The starting design is a 112-residue nanobody (VHH) modelled against a thioredoxin from Gammaproteobacteria, where it lies along the target's C-terminal helix and reaches into neighbouring loops.

Target sequence: MHLVCSHCGAINRSPDDKDISAAKCGKCQEPIYSNSPIDLNDNTFYRYIEKNDLPVIVDFWASWCGPCKAMAPTFEKVASESDSILFAKVNTENAPSVSADAVIRSIPTLIFFHKGREIDRISGGLGEMQLKQWIMQSISKLGE

Starting nanobody sequence: EVQLVESGGGLVQAGGSLRLSCVASGIDVSRAVLAWYRQPPGNERDWVATIWRHWKAYADSVKGRFTVSRDNAKNTLYLQMNSLEPEDTATYYCWDFRSDIWGQGTLVTVSS

Computed backbone of the complex, before any changes:
């Protein structure tokens, strides 16, 4: 499968059956995979969403948003437990083009992407159980 | 190469129980995102349950009656089905998210 380096954006090939948590980028030698959500902006978003073979969950947030900040530790924890889904966040204050293109009408909004396509979205602060349930339901739409 | 082989289907009366198995090879079930789907006769395939590490999710129609689990030593996924209803009649499939590989299916028939 193909993975986009979280540090430099280079596309790397990884065997489907390998643990990606220790894989290093062939270009920059940094870890390809992050156990925590990565920051995306107008310059890095589309390559990451479109060129990864794994799904990407994106948390659209802002620093003034209390519910966004309350959910952030939960989003981080869930990301640390995954090796099959990529987690990212977009600060809408610093990514106006991406936020407009995604039609972000309220925050927090989570969008589940796969190969450049939006599969599902949900708005409002989620608890850990609700977030995990939504992720697994979104994955199930890929099997339909 | 990923292979998934379902078994344990059969004929059971309404209110009964059945346990389905999905033996996996080419993947590690302890780390995989695995799911059960079912296809009722003449209908589209419906999601039933997903397991990912210790996380589990169920379709509303089976919640409280079905339990997904796995045995890591046997590299096997299970679906325990209790309080079966005629509407549960379907071919049941296991699916590996990462490989997009399906098993051959096992038929469950629930008689009234």
């Amino acid at each position: 499968m193909h993975l986009v380096c979280s540090h430099c954006g280079a596309i790397n090939r990884s065997p489907d059956d390998k643990d990606i948590s220790a894989a290093k980028c062939g270009k920059c030698q940094e870890p390809i995979y992050s156990n925590s959500p990565i920051d995306l902006n107008d310059n890095t978003f589309y390559r990451y969403i479109e060129k990864n073979d794994l799904p990407v969950i994106v948390d659209f947030w802002a620093s003034w948003c209390g519910p966004c900040k309350a959910m952030a530790p939960t989003f981080e924890k869930v990301a640390s437990e995954s090796d099959s889904i990529l987690f990212a966040k977009v600060n809408t204050e610093n990514a106006p083009s991406v936020s407009a293109d995604a039609v972000i009408r309220s925050i927090p909004t989570l969008i589940f992407f796969h190969k450049g396509r939006e599969i599902d979205r949900i708005s409002g602060g989620l608890g850990e159980m609700q977030l995990k349930q939504w992720i697994m339901q979104s994955i199930s739409k890929l099997g339909e | 190469e990923v292979q998934l082989v379902e078994s344990g289907g059969g004929l059971v009366q309404a209110g009964g129980s059945l346990r389905l198995s999905c033996v996996a090879s080419g993947i590690d079930v302890s780390r995989a995102v695995l799911a059960w789907y079912r296809q009722p006769p003449g209908n589209e395939r419906d999601w039933v349950a997903t397991i990912w590490r210790h996380w589990k999710a169920y379709a509303d129609s089976v919640k409280g009656r079905f339990t997904v689990s796995r045995d890591n030593a046997k590299n096997t996924l299970y679906l325990q089905m209790n309080s079966l209803e005629p509407e549960d009649t379907a071919t049941y499939y296991c699916w590996d998210f990462r490989s997009d590989i399906w098993g051959q299916g096992t038929l469950v028939t629930v008689s009234s």

All structures and binding outcomes described here are computational estimates, and none has been measured. Residues are numbered sequentially along each chain, without an antibody numbering scheme.

On the target helix, Met136 meets binder Thr50, Trp55 and Ala57, while Ile139 meets binder Val33, Trp52, Trp95 and Phe97. The nanobody's framework residues Tyr37, Trp47 and Trp102 cover target Gln137, Ser140 and Gly143. At the polar margin, binder Arg31 forms salt bridges with target Asp19 and Asp83, binder Arg53 also pairs with Asp83, and binder Arg98 hydrogen-bonds to the backbone of target Asp16.

The first replacement, H54N in CDR2, probably leaves the nanobody binding more tightly than the starting design, according to the prediction. His54 only grazes target Glu81 and Lys132, and the smaller, polar Asn54 makes no persistent contact, so the contacts do not explain the gain. This design becomes the current lead.

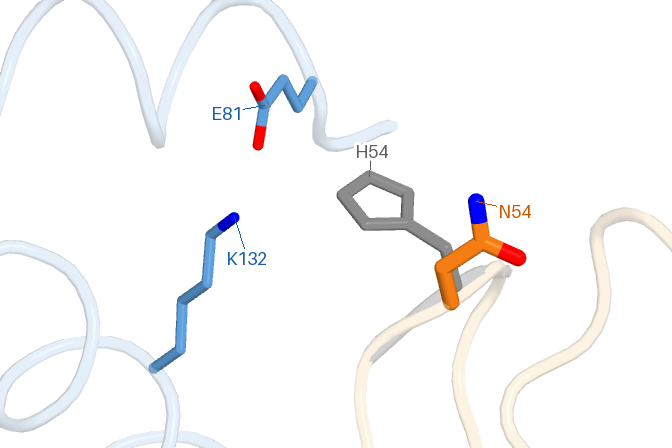
H54N beside target Glu81 and Lys132, with the old side chain in gray, the new one in orange and target residues in blue. Dashes in these pictures mark polar contacts in a single prediction; only those that persist from model to model count as bonds in the text.

Relative to the current lead, D28N/A57L makes the nanobody a poorer predicted binder. Position 28 in CDR1 has no lasting contact as either Asp or Asn. In CDR2, Ala57 rests on target Met136, and Leu57 extends to Gln133 and Gln137 as well. However, binder Arg31 loses its salt bridge to Asp83, and binder Trp47 and Trp55 lose contact with target Gln137 and Glu81, respectively. The larger side chain may unsettle its neighbours, although the replacements are not tested separately. The lead is unchanged.

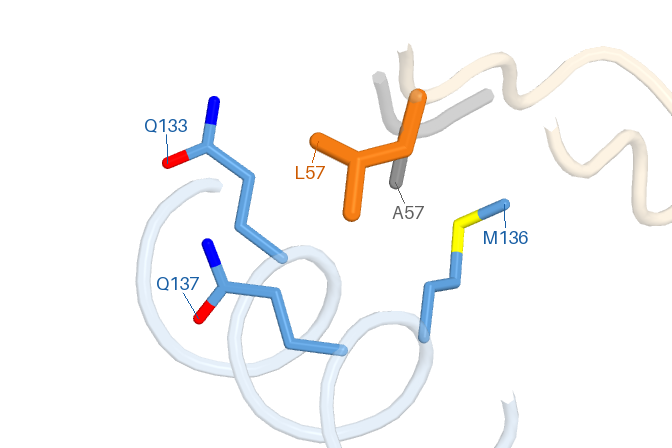
A57L with target Gln133, Met136 and Gln137.

Introducing A32L/W52Y into CDR1 and CDR2 leaves computed binding about as it is. Neither Ala32 nor Leu32 engages the target steadily. Trp52 lies against target Ser82, Ser84, Ile85 and Ile139. Tyr52 gives up Ile139 but hydrogen-bonds to Ser82, Asp83 and the backbone of Asp83 and Ser84, while binder Arg98 loses a hydrogen bond to the Asp83 backbone. The gains and losses may roughly cancel, and neither replacement is carried forward.

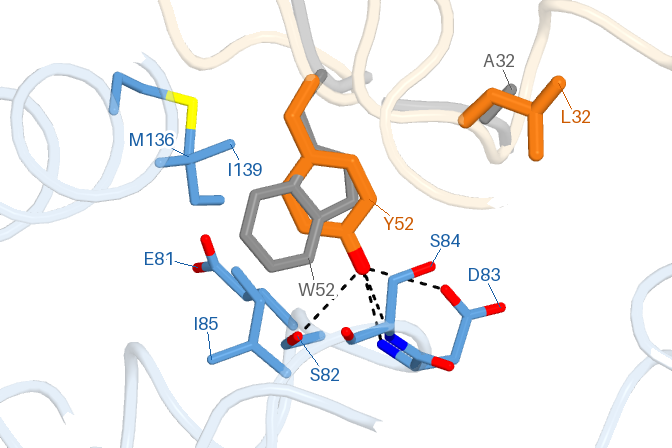
A32L/W52Y with the target's Glu81 to Ile85 segment, Met136 and Ile139.

For the modelled complex, V33T/F97H is a strongly affinity-reducing change. In the lead, Val33 of CDR1 touches target Ile139, and Phe97 of CDR3 sits among target Pro55, Ser84, Ile85, Ile139 and Leu142. The new design cannot be placed reliably, so its contacts are unknown. Both replacements add polarity opposite a largely hydrophobic patch, a plausible cause that cannot be assigned to either alone. The lead stands.

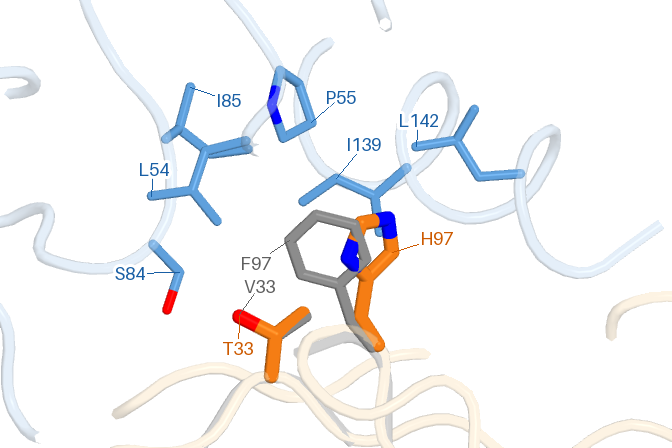
V33T/F97H superimposed on the earlier design's pose, with target Pro55, Ile85, Ile139 and Leu142.

V33L/W52H is predicted to strengthen binding. Leu33 keeps the contact that valine makes with target Ile139, using a longer aliphatic side chain. His52 exchanges the broad packing of tryptophan for a hydrogen bond to target Ser82 and contact with Met136, and binder Trp55 gains a hydrogen bond to target Glu81. A larger residue at 33 and a smaller, polar ring at 52 may share this space more comfortably, but the gain belongs to the pair. Both join H54N in the current lead.

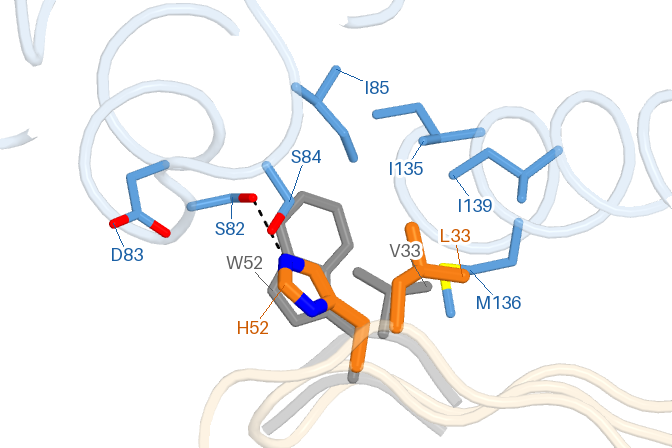
V33L/W52H with target Ser82, Ile85, Met136 and Ile139.

Modelling suggests that, upon L33N, the nanobody loses much of its affinity. Asn33 gives up the contact with target Ile139 and hydrogen-bonds to the backbone of Asp83. Binder His52 also turns to Asp83, releasing Ser82, and the hydrogen bond from binder Trp55 to target Glu81 disappears. Because asparagine is close to leucine in size, this single replacement suggests that position 33 needs hydrophobic character, for which the new hydrogen bonds do not compensate. Leu33 is retained.

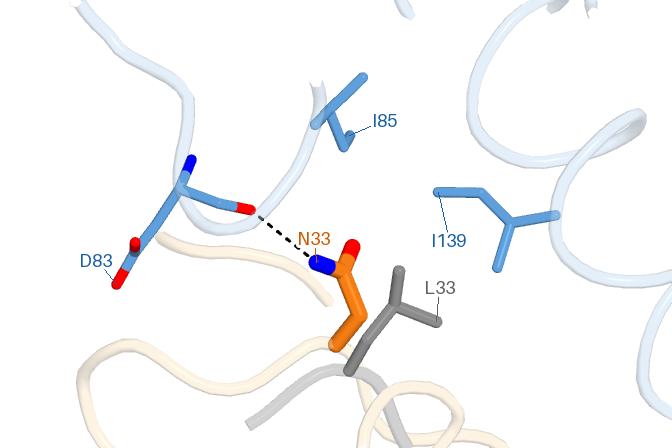
L33N with target Asp83, Ile85 and Ile139.

R31Y/H52S is expected to leave the nanobody binding far less tightly. Tyr31 in CDR1 still lies against target Asp19 but, being uncharged, cannot reproduce the arginine's salt bridges to Asp19 and Asp83. The short Ser52 loses the hydrogen bond to target Ser82 and only brushes Met136. New contacts from binder Arg53 to Asp83 and from binder Asn54 to the Glu81 backbone apparently fail to offset these combined losses. The design is set aside.

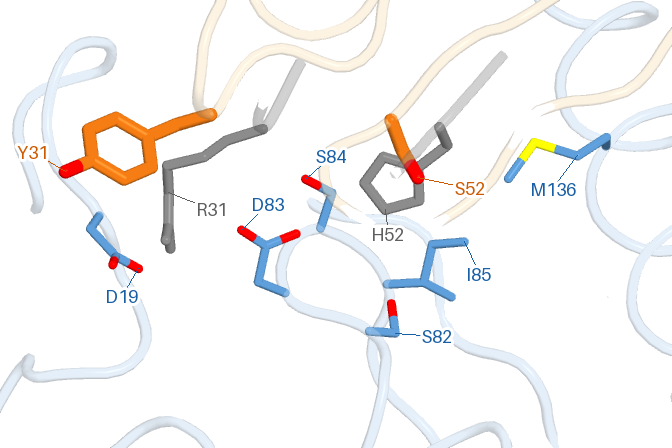
R31Y/H52S with target Asp19, Ser82, Asp83 and Met136.

Compared with the current lead, F97Y gives a poorer predicted binder. Phe97 contacts target Pro55 and Leu142 in this lead, and Tyr97 keeps both while adding Ile139, so the contacts alone do not account for the decline. One possibility is that the added hydroxyl sheds water at a nonpolar surface without finding a hydrogen-bond partner. Phe97 stays.

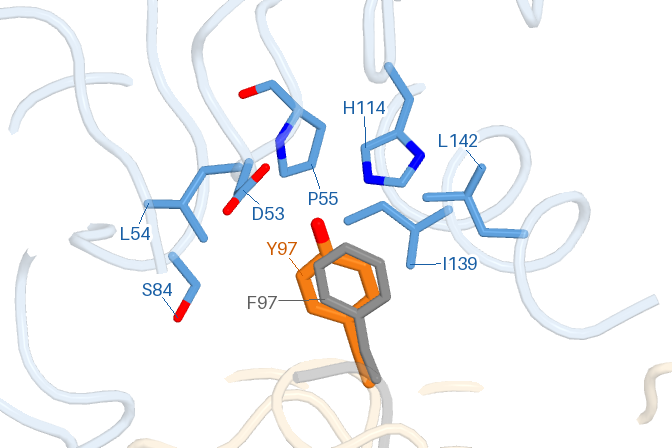
F97Y with target Pro55, Ile139, Leu142 and nearby residues.

The CDR2 replacement N54L weakens computed binding. Asn54 at most skims target Glu81 and Lys132, whereas Leu54 rests on target Pro55, with the nanobody in a different pose. An exposed hydrophobic side chain may favor another docking arrangement, so the new contact should not be read as an addition to the existing interface. The lead keeps Asn54.

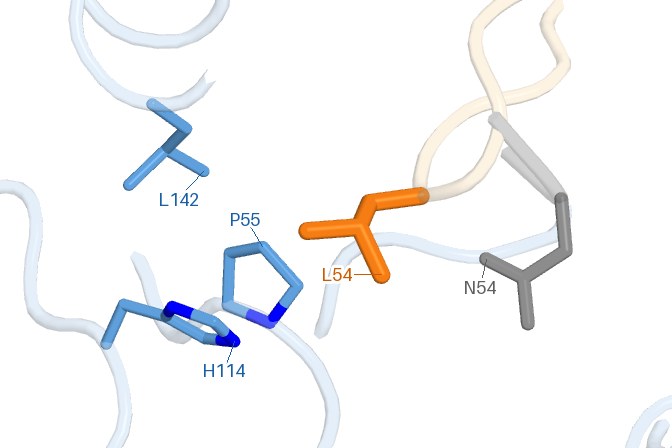
N54L with the earlier binder superimposed on the new pose, beside target Pro55, His114 and Leu142.

In the predicted complex, A57Y/F97D lowers affinity sharply. The lead uses Ala57 against target Met136 and Phe97 against target Pro55 and Leu142, and no dependable placement emerges once they are replaced. A carboxylate is costly to bury among nonpolar residues, and tyrosine may crowd the space that alanine occupies. Either or both could be responsible, and neither is kept.

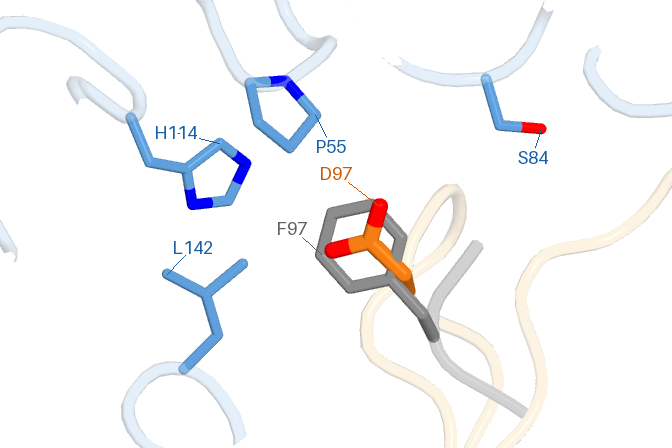
F97D with target Pro55, Ser84, His114 and Leu142.

W55Y/A57W greatly weakens predicted binding. In the lead, Trp55 of CDR2 spans target Val78, Glu81, Ser82 and Ile85 on one side and Lys132, Ile135 and Met136 on the other, hydrogen-bonding to Glu81. Binder Ala57 sits beside it on Met136. The new design has no trustworthy pose to compare. Tyrosine may fill the indole's site incompletely, and tryptophan at 57 may be too bulky, but these effects are not separated. The lead is unchanged.

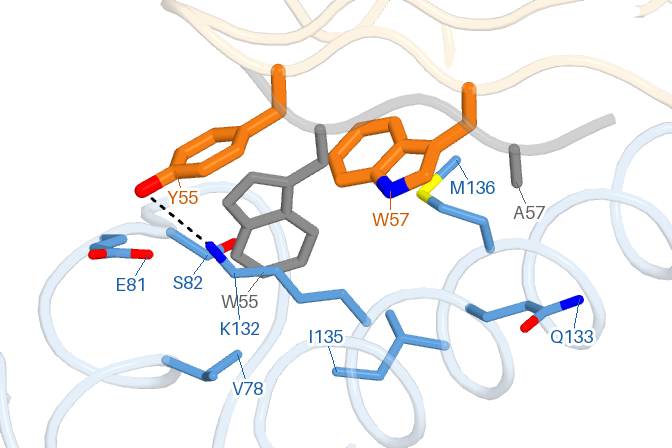
W55Y/A57W with target Val78, Glu81, Lys132, Ile135 and Met136.

Modelling indicates that, with F97P/R98Y in CDR3, the nanobody suffers a large loss of affinity. Pro97 touches target Ile139 instead of Pro55 and Leu142. Tyr98 abandons the arginine's contacts with target Met1 and the Asp16 backbone, settling against Leu54, Pro55 and Ser84 of the target and hydrogen-bonding to the Ser84 backbone. Binder Trp95 and Trp102 also lose their respective contacts with Ile139 and Gly143, which suggests that the altered loop sits less well on the helix. The pair is not carried forward.

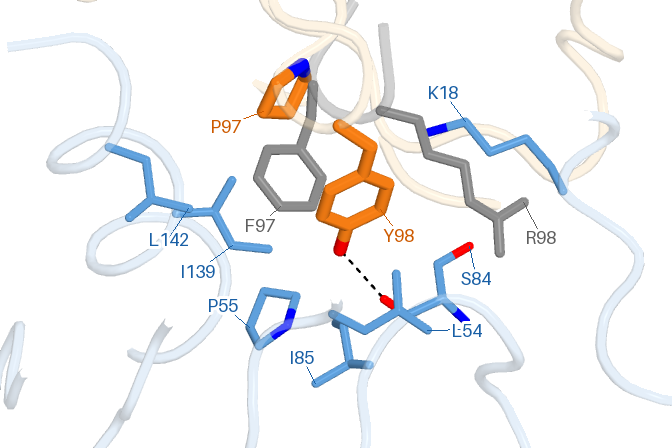
F97P/R98Y with target Leu54, Pro55, Ser84, Ile139 and Leu142.

N54Y/W55D probably leaves the nanobody binding less tightly, as modelled. Tyr54 finds no stable partner where asparagine has only glancing ones. Asp55 remains against target Lys132 and Met136 and forms a salt bridge with the lysine, but loses the tryptophan's other contacts. Elsewhere, the backbone of binder Lys56 gains a hydrogen bond to target Gln133 and binder Phe97 reaches Ser84, while binder Arg31 loses its salt bridges and His52 its bond to target Ser82. The new interactions appear insufficient to replace the old, and the lead stands.

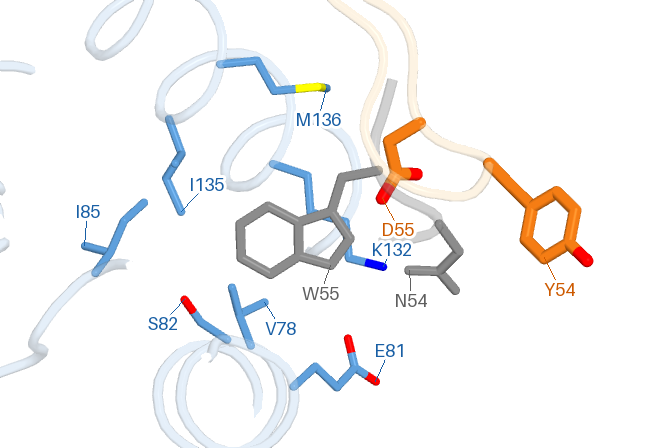
N54Y/W55D with target Val78, Glu81, Lys132 and Met136.

Relative to the current lead, L33Y/F97R makes the nanobody a far poorer predicted binder. Leu33 and Phe97 together cover target Ile139, Pro55 and Leu142, and the design lacking them cannot be positioned with confidence. A bulky phenol at 33 and a charged side chain at 97 both seem ill suited to this hydrophobic surface, although their separate effects are unknown. Neither is adopted.

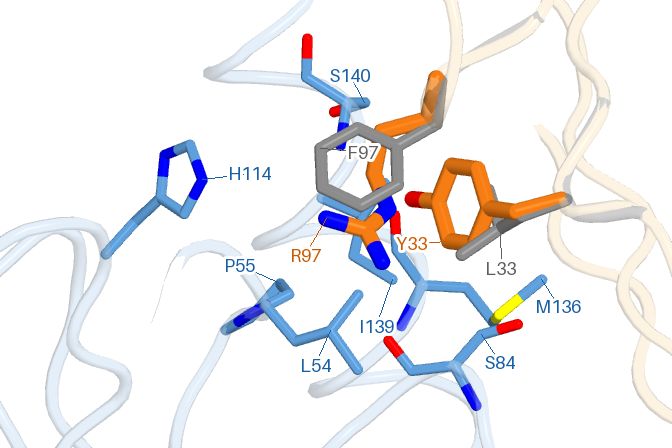
L33Y/F97R superimposed on the earlier design's pose, with target Pro55, Ile139 and Leu142.

Introducing D28N/K56Y into CDR1 and CDR2 strengthens computed binding. Residue 28 has no sustained contact before or after, and position 56 merely trades a faint contact with target Gln133 for one with Met136. The contacts therefore do not explain the gain. D28N also appears in the less favorable D28N/A57L design but is never tested alone, so neither replacement can take the credit. Both enter the current lead.

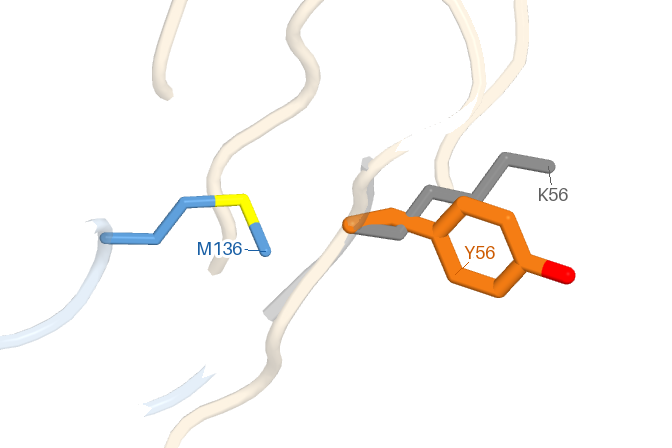
K56Y with target Met136.

The best design overall thus carries D28N/V33L/W52H/H54N/K56Y. It is predicted to bind far better than the starting design, and its interface is modelled with confidence.

Final nanobody sequence: EVQLVESGGGLVQAGGSLRLSCVASGINVSRALLAWYRQPPGNERDWVATIHRNWYAYADSVKGRFTVSRDNAKNTLYLQMNSLEPEDTATYYCWDFRSDIWGQGTLVTVSS

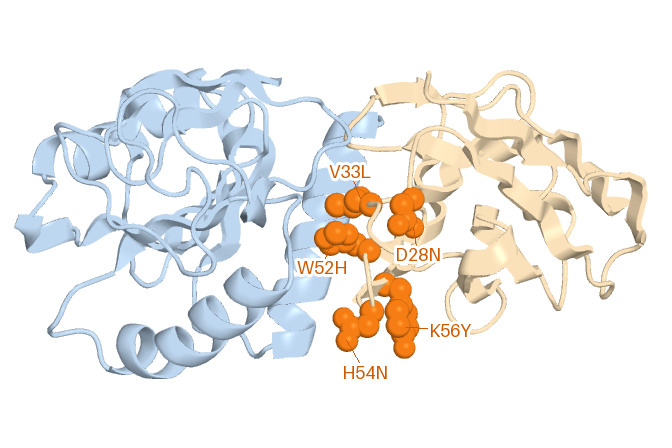
The whole final complex, with the target in pale blue, the binder in pale orange and the side chains that differ from the start as orange spheres.

Against this target, the predictions favor a hydrophobic centre over Ile139, Leu142 and Pro55, supplied by an aliphatic residue at binder position 33 together with Trp95 and Phe97. They favor tryptophan at 55, reaching between target Glu81 and the helix bearing Met136, with a small alanine at 57 beside it. Binder His52, hydrogen-bonded to target Ser82, does well in combination with Leu33. Binder Tyr37, Trp47, Thr50 and Trp102 complete the cover of the helix, although these and Trp95 are never varied. At the acidic margin, the best design keeps arginines at 31, 53 and 98. Arg53 pairs with target Asp83 and Arg98 bonds to the backbone of target Asp16 and Lys18, whereas the earlier Arg31 salt bridges are not among its main contacts. Asn54 and the Asn28/Tyr56 pair are also favored in the binder, for reasons the contacts leave open.

The predictions disfavor polar asparagine at 33, even an added hydroxyl on Phe97, and leucine at 54. With less certainty, because the evidence comes from paired replacements, they also disfavor charge or proline at 97, bulk at 57, smaller residues at 55, and tyrosine in place of Arg31 or Arg98. A new hydrogen bond or salt bridge is not expected to help when it comes at the expense of the hydrophobic centre.